Designing a nanobody against a bacterial ryanodine receptor protein

The target was the ryanodine receptor protein Ryr from Pseudomonadota, possibly a single domain of it.

Target sequence: MARATELLSDAVEAIARVNHDVWAAKRIAEGWRYGPQRDDTGKLHPDLVAYEHLNEGEKAYDRETAQVIVAELLRRGLIKPGGMA

The binder was a 116-residue nanobody, numbered here sequentially and not by an antibody scheme.

Starting sequence: EVQLVESGGGLVQAGGSLRLSCAASGSIFSKSIVGWYRQAPGKQRVVVASIFSSGVTAYSNSVKGRFTISRDNAKNTVYLQMNSLKPEDTAVYYCWLNDWIDEEYWGQGTQVTVSS

Co-folded model of the target and the binder:
Amino acid sequence: MARATELLSDAVEAIARVNHDVWAAKRIAEGWRYGPQRDDTGKLHPDLVAYEHLNEGEKAYDRETAQVIVAELLRRGLIKPGGMA
Amino acid sequence: EVQLVESGGGLVQAGGSLRLSCAASGSIFSKSIVGWYRQAPGKQRVVVASIFSSGVTAYSNSVKGRFTISRDNAKNTVYLQMNSLKPEDTAVYYCWLNDWIDEEYWGQGTQVTVSS
Repeated sequence: MARATELLSDAVEAIARVNHDVWAAKRIAEGWRYGPQRDDTGKLHPDLVAYEHLNEGEKAYDRETAQVIVAELLRRGLIKPGGMA
Repeated sequence: EVQLVESGGGLVQAGGSLRLSCAASGSIFSKSIVGWYRQAPGKQRVVVASIFSSGVTAYSNSVKGRFTISRDNAKNTVYLQMNSLKPEDTAVYYCWLNDWIDEEYWGQGTQVTVSS
């Protein structure tokens, strides 16, 4: 139980990071850059930083998406909890 | 302090292929976003492709399906495989590295010329 929960937590965090990177990659491909304040005309966004530099509220959004993805894979039997890395 | 050196540019006929390489100095490559921009004569420098340390990639619409970006962290090198080249791909191609904090680095550029 504790090990499966810990392993799933690591997977959730890793998927959250990738989810952020997918969003960021799309923004960069559209011409967006980092700016401390969102500016839709200038295409500046404060979250165009590495996942590790997002505040916890911003990370929570990515984690919620990751949790739903992991839950769906478990429900479908495509992954299993457990298996020590 | 990071140096980016592009290579692989040149003259190629339409429909042809070319592979660009960019070698980076320093230790930050493996954690950085790297990519390619291009600038045609008289136009703004625009993004072509990017690849993140996670392996996530993105492409501008004009090159999607024809160009492939890849990276080799052991060699501190990013590549751009360009297939099905068109005359409108003619530009100076710049290697780009962003350290995710507040610094970005540019190479000096390599010319790609696509003749009909």

The site on the target included a helical face running from Arg17 to Ala29, with Asp21, Ala24, Ala25 and Ile28 along it. Nearby lay loop residues, including Arg33, Tyr34, Leu48, Val49 and Ala50, and the helical His53. All structures and binding effects described here were predicted by computation, and none was measured.

At the start, the binder's CDR2 residues Phe52, Ser54, Val56 and Ala58 lay along the target helix, joined by framework Val47 and CDR3 Trp96. Elsewhere in CDR3, Trp100 covered target Leu48, Val49 and Ala50, and Glu104 formed a salt bridge with target Arg33. Each round mutated the running best, initially this starting design, and was compared with it.

Round 1. Ile33Tyr, in CDR1, was predicted to weaken binding and was dropped. The binder's isoleucine had only grazed target Ile28, and with tyrosine the complex could not be modelled reliably. The larger ring may have been hard to accommodate, though the contacts could not establish this.

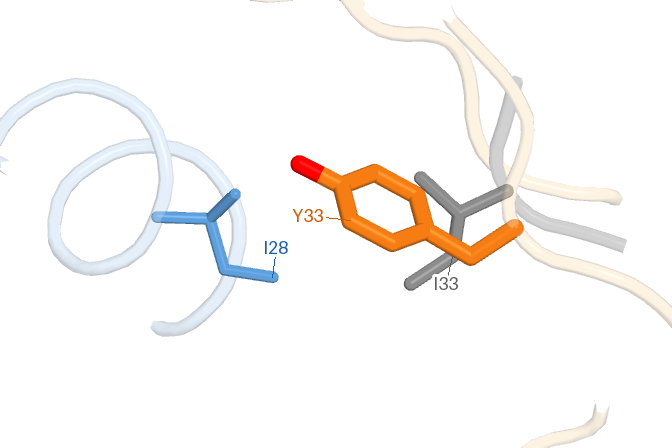
Binder Ile33Tyr near target Ile28, with the old side chain in gray, the new one in orange and target residues in blue. In every panel, a dashed line is a polar contact in that particular model; the discussion ignores those that don't recur across predictions.

Round 2. Ser53Pro and Ser54Thr, in CDR2, were together predicted to be neutral and were not kept. Binder position 53 made no lasting contact as either residue. Thr54 preserved the serine's hydrogen bond to target Asp21 and added contact with target Arg17 and Val18, while the binder's Glu104 lost its salt bridge. These changes may have offset each other.

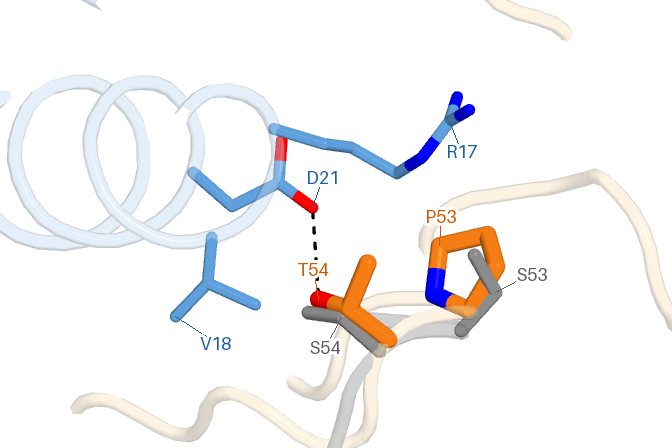
Binder Ser53Pro and Ser54Thr with target Arg17, Val18 and Asp21.

Round 3. Ser54Ile was predicted to be strongly deleterious and was discarded. The binder's serine had hydrogen-bonded to target Asp21, whereas the isoleucine variant had no dependable binding mode. Isoleucine is branched like threonine but is larger and lacks a hydroxyl, suggesting that the acidic Asp21 needed a small hydrogen-bond donor opposite it.

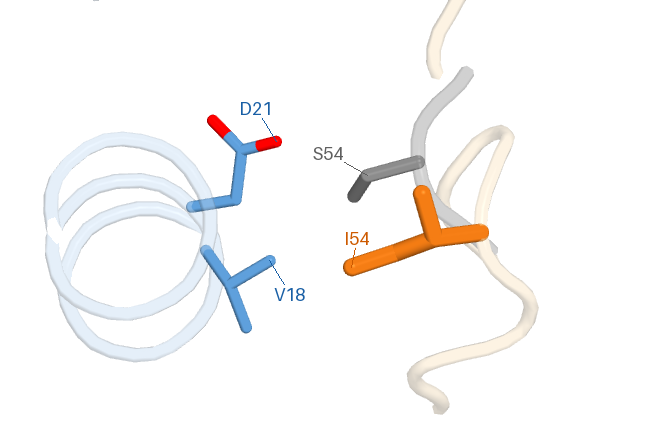
Binder Ser54Ile beside target Val18 and Asp21.

Round 4. Phe52Lys, in CDR2, was predicted to weaken binding greatly, so the starting design stayed. The binder's phenyl ring had rested across target Asp21, Ala24, Ala25 and Ile28, and the lysine variant could not be placed with confidence. Despite the nearby aspartate, this patch was mostly nonpolar and probably a poor home for a flexible, charged chain.

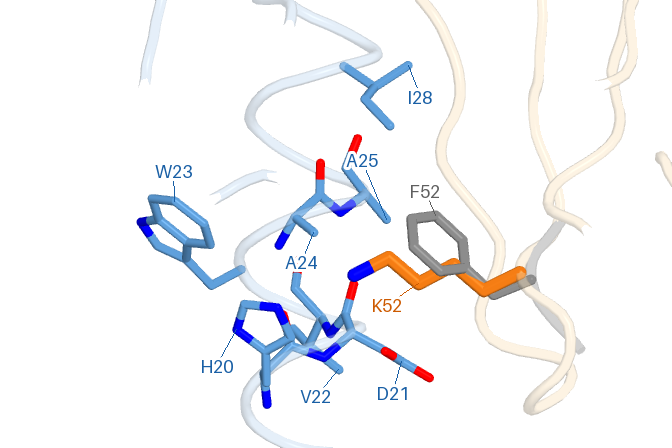
Binder Phe52Lys, overlaid on the earlier design's pose, with target residues including Asp21, Ala24, Ala25 and Ile28.

Round 5. Phe52His was predicted to be strongly deleterious and was set aside. Histidine retained a flat ring, yet the phenylalanine's seat on the target helix again gave way to an uncertain model. A smaller, more polar ring apparently could not replace that hydrophobic cover.

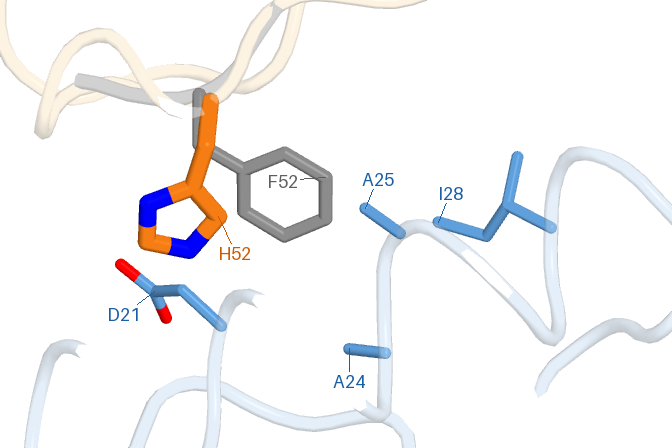
Binder Phe52His, overlaid on the earlier design's pose, with target Asp21, Ala24, Ala25 and Ile28.

Round 6. Ile101Thr, in CDR3, was predicted to be neutral and was not adopted. Both binder side chains merely brushed target His53. With so little contact, exchanging a nonpolar residue for a polar one seemed to matter little.

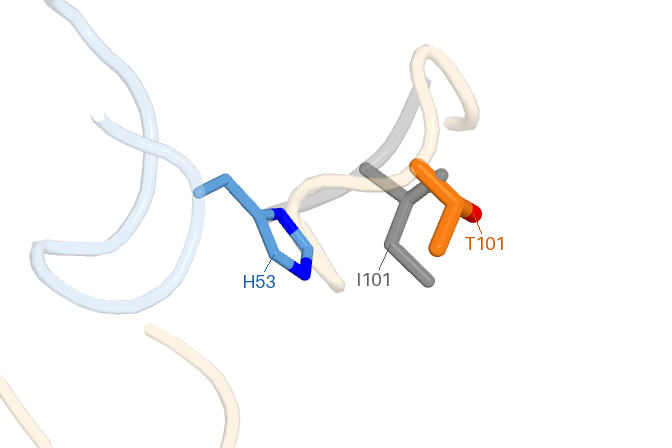
Binder Ile101Thr near target His53.

Round 7. Asn98Met, in CDR3, was predicted to strengthen binding, and the variant became the running best. The binder's asparagine had made no consistent contact, while methionine just reached target Leu48. Meanwhile binder Trp96 left target Ile28, and Trp100 left target Leu48 and Val49. A flexible hydrophobic chain plausibly suited this nonpolar loop, but the contacts alone did not explain the gain.

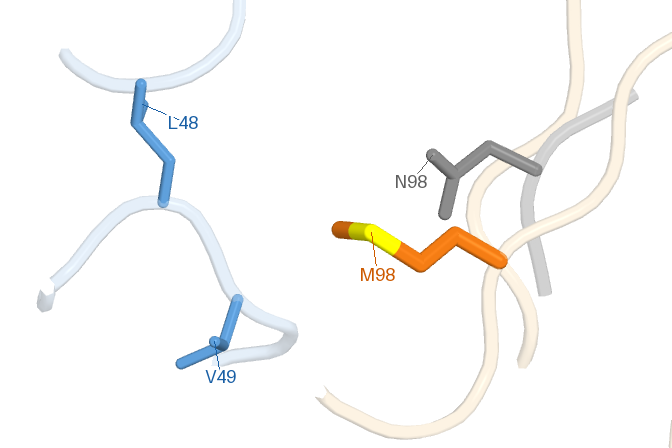
Binder Asn98Met beside target Leu48 and Val49.

Round 8. Ile33Tyr, now on the Met98 background, was predicted to weaken binding severely and was rejected. In the running best, the binder's Ile33 sat against target Val49. With tyrosine, no trustworthy arrangement emerged, which suggested that the compact aliphatic side chain fitted this spot better.

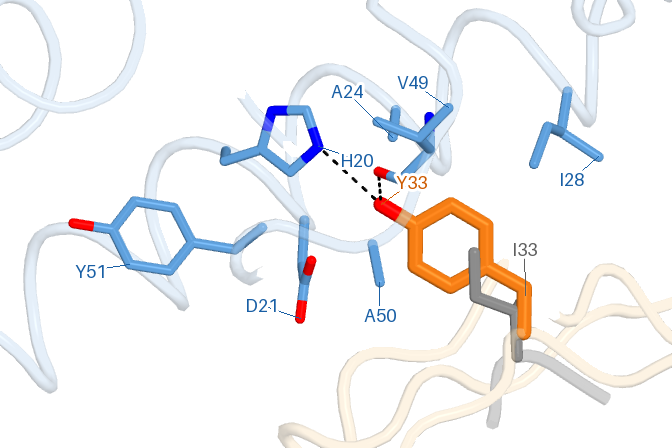
Binder Ile33Tyr among target residues including Asp21, Ile28, Val49 and Ala50.

Round 9. Trp100Glu, in CDR3, was predicted to be beneficial and joined Met98 in the running best. By this stage the binder's tryptophan only skimmed target His53, and glutamate lightly touched both Ala50 and His53. Replacing a large, underused hydrophobic ring with a water-friendly group may have helped, although no strong new contact accounted for the result.

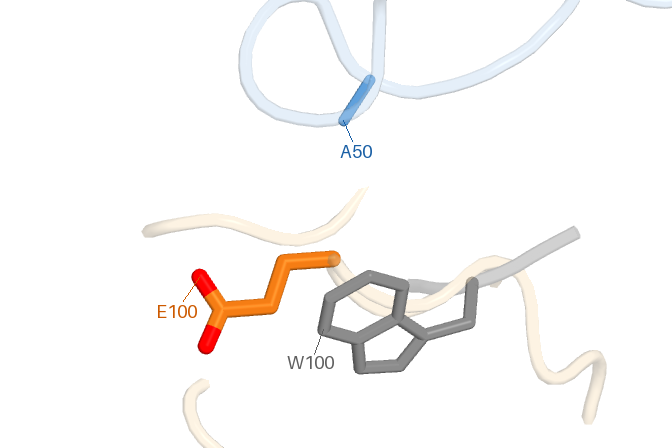
Binder Trp100Glu near target Ala50, with the old binder overlaid on the new pose.

Round 10. Ile33Thr and Ser53Asn were jointly predicted to be highly deleterious, and neither was retained. Binder Thr33 lost the isoleucine's contact with target Val49. Ser53 had grazed target Arg17 and Asp21, and Asn53 grazed only the latter. CDR3 also shifted: Met98 left target Tyr34, Ile101 replaced Asp102 against target His53, and Asp102 hydrogen-bonded to the target's Ala50 backbone. Lost nonpolar contact was a plausible cause, but the two mutations could not be separated.

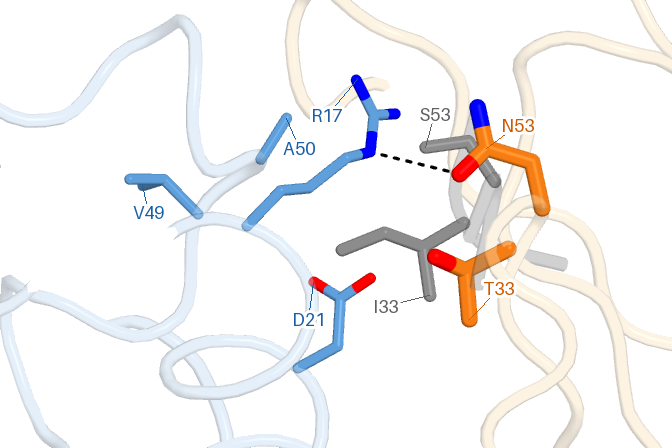
Binder Ile33Thr and Ser53Asn with target Arg17, Asp21, Val49 and Ala50.

Round 11. Ile101Thr and Asp102Thr, in CDR3, were together predicted to strengthen binding, and both entered the running best. Binder position 101 still only brushed target His53. Asp102 had contacted target Val49 and His53, hydrogen-bonding to the histidine. Thr102 gave up that bond but lay against Tyr34 as well, while the binder's Glu100 backbone gained a hydrogen bond to His53. An uncharged, methyl-bearing residue may have suited this partly hydrophobic patch. Round 6 hinted that position 102 mattered more, but Asp102Thr was never tested alone.

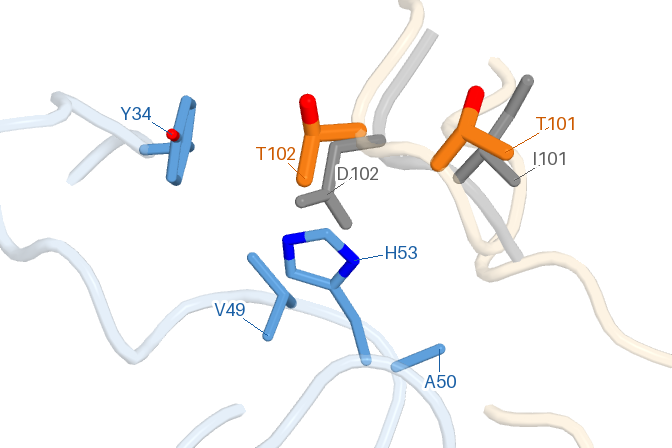
Binder Ile101Thr and Asp102Thr with target Tyr34, Val49, Ala50 and His53.

Round 12. Ile33Tyr with Ser54Thr was predicted to weaken binding markedly, leaving the running best unchanged. Binder Ile33 had rested on target Val49 and Ala50. Tyr33 contacted target Ala24, Ile28 and Val49 and hydrogen-bonded to Asp21 and the Val49 backbone. Thr54 kept its bond to target Asp21 and added contact with Val18. However, binder Met98 lost target Tyr34 and Val49, and Thr102 lost His53. The local gains may have come at the expense of the CDR3 fit.

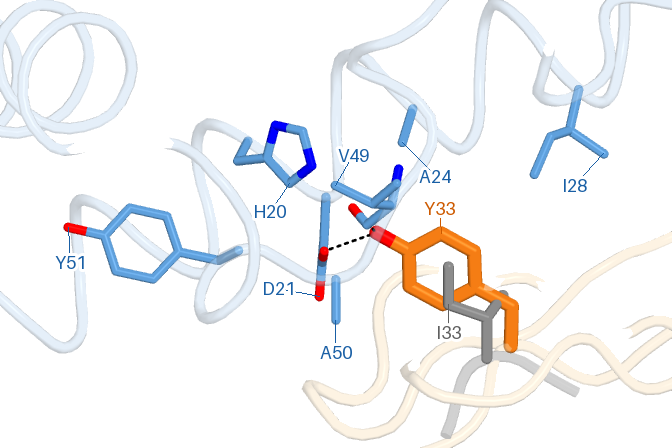
Binder Ile33Tyr with target residues including Asp21, Ala24, Ile28 and Val49.

Round 13. Ile33Tyr alone, on the same background, was predicted to be strongly deleterious and was discarded. The binder's tyrosine kept the contacts with target Val49 and Ala50 and added a hydrogen bond to the Val49 backbone. Yet binder Met98 again lost target Tyr34 and Val49, and Ser54 slipped off target Arg17. Tyrosine was therefore sufficient for a large predicted loss, probably because its bulk displaced neighbouring contacts.

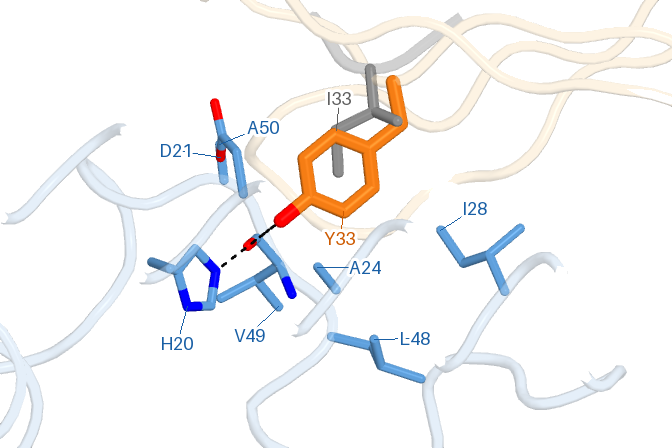
Binder Ile33Tyr with target residues including Leu48, Val49 and Ala50.

Round 14. Thr102Gly was predicted to weaken binding and was not carried forward. The binder's threonine had nestled against target Tyr34, Val49 and His53, while glycine only skirted Tyr34, Leu48 and Val49. Binder Glu100 gained contact with target Ala50, including a hydrogen bond between backbones, and Thr101 met His53, but Ile33 lost Val49 and Ala50. Removing the side chain probably left a gap and loosened the loop.

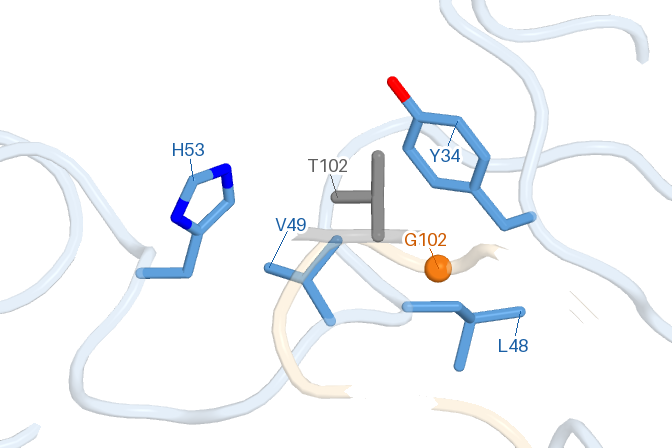
Binder Thr102Gly with target Tyr34, Leu48, Val49 and His53.

Round 15. Thr102Asn and Glu104Leu, in CDR3, were predicted to be severely deleterious as a pair, and both were dropped. Binder Asn102 resembled the earlier aspartate, contacting target Val49 and hydrogen-bonding to His53 while missing Tyr34. Leu104 lost the glutamate's faint contact with target Arg33. Binder Ile33 and Met98 also lost nonpolar contacts. The new hydrogen bond apparently did not compensate, though neither mutation could be blamed individually.

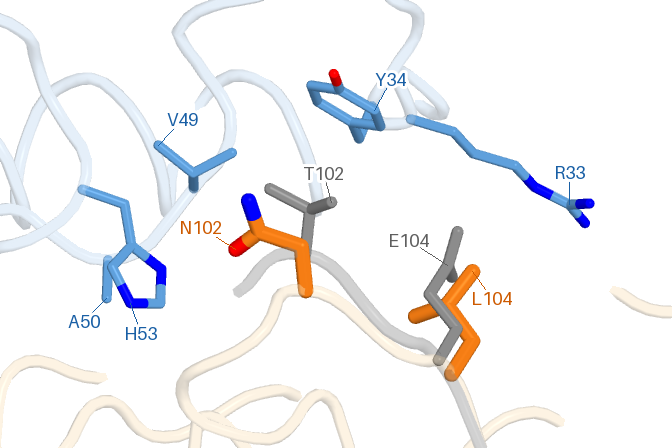
Binder Thr102Asn and Glu104Leu with target Arg33, Tyr34, Val49, Ala50 and His53.

Round 16. Ala58Trp, in CDR2, was predicted to weaken binding greatly and was rejected. The binder's alanine had sat against target Ala25, whereas tryptophan lay on Ala29. Binder Val56 gained target Val18, but Val47 and Phe52 both lost target Ile28. The large ring probably acted as a wedge where the surfaces had been close.

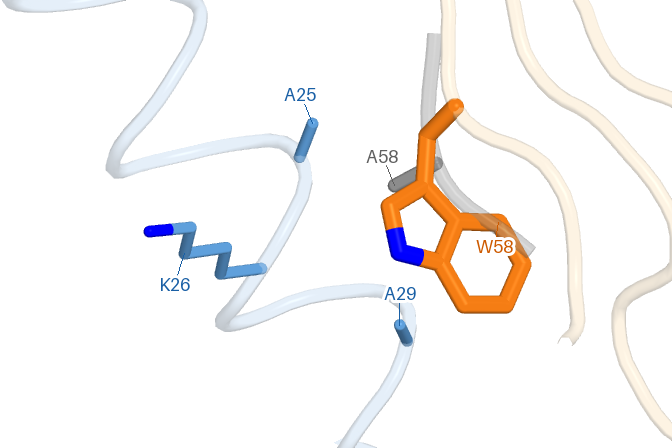
Binder Ala58Trp with target Ala25, Lys26 and Ala29.

Round 17. Phe52Val was predicted to be deleterious, so phenylalanine stayed. The binder's valine held on to target Asp21 and Ala25 but could not reach Ala24 or Ile28. Binder Ile33 and Ser50 took up contact with Ile28, and Ser50 hydrogen-bonded to the target's Ala25 backbone, while Met98 lost target Val49. Together with the lysine and histidine variants, this suggested that position 52 needed both hydrophobicity and breadth.

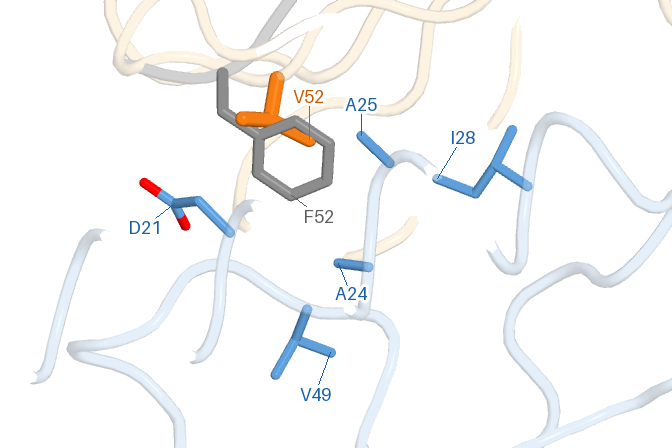
Binder Phe52Val with target Asp21, Ala24, Ala25, Ile28 and Val49.

Round 18. Thr101His was predicted to be neutral, and the running best was retained. Like threonine and isoleucine before it, the binder's histidine made only glancing contact with target His53, consistent with a tolerant position at the rim.

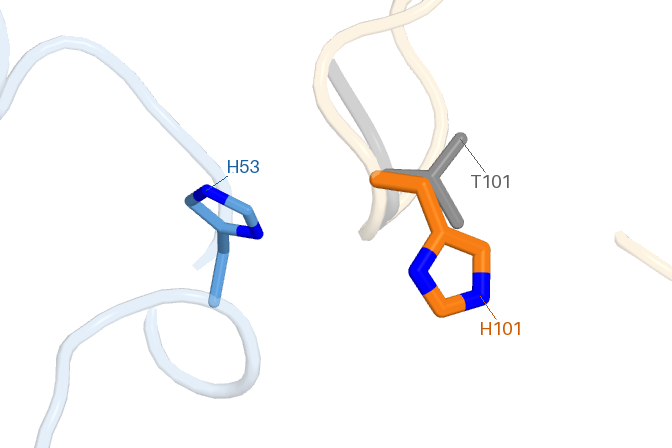
Binder Thr101His near target His53.

The best design overall came from round 11 and carried Asn98Met, Trp100Glu, Ile101Thr and Asp102Thr, all in CDR3. It was predicted to bind far better than the starting design, with a confidently modelled interface.

Final sequence: EVQLVESGGGLVQAGGSLRLSCAASGSIFSKSIVGWYRQAPGKQRVVVASIFSSGVTAYSNSVKGRFTISRDNAKNTVYLQMNSLKPEDTAVYYCWLMDETTEEYWGQGTQVTVSS

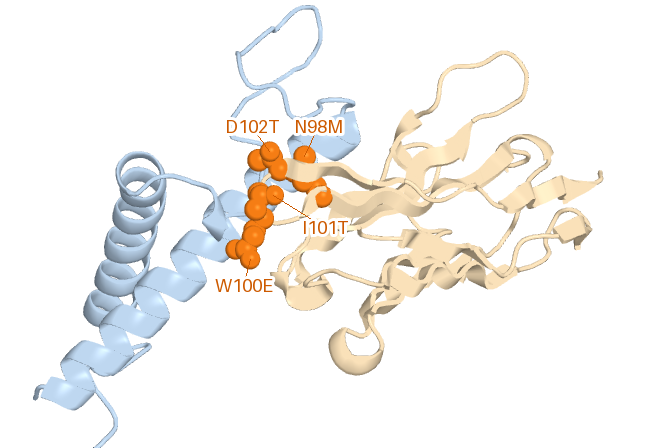
The whole final complex, with the target in pale blue, the binder in pale orange and side chains that differ from the start as orange spheres.

Against the target helix, the predictions favored a broad hydrophobic ring, binder Phe52, over Ala24, Ala25 and Ile28. They also favored a small hydroxyl-bearing residue at binder position 54 for target Asp21, and a small side chain at 58 facing Ala25. Binder Val47 and Val56 added nonpolar contact there, and framework Tyr37 met target Arg33, though none of these was varied.

Around target Tyr34, Val49, Ala50 and His53, the predictions favored moderately sized, uncharged side chains: binder Ile33, Met98 and Thr102. Glutamate was preferred to tryptophan at binder position 100, whose backbone hydrogen-bonded to target His53, and position 101 was permissive. The predictions argued against bulky rings at binder positions 33 and 58, polar or smaller residues at 52, loss of the hydroxyl at 54 and glycine at 102. They also gave no reason to accept a new hydrogen bond that cost the surrounding nonpolar fit.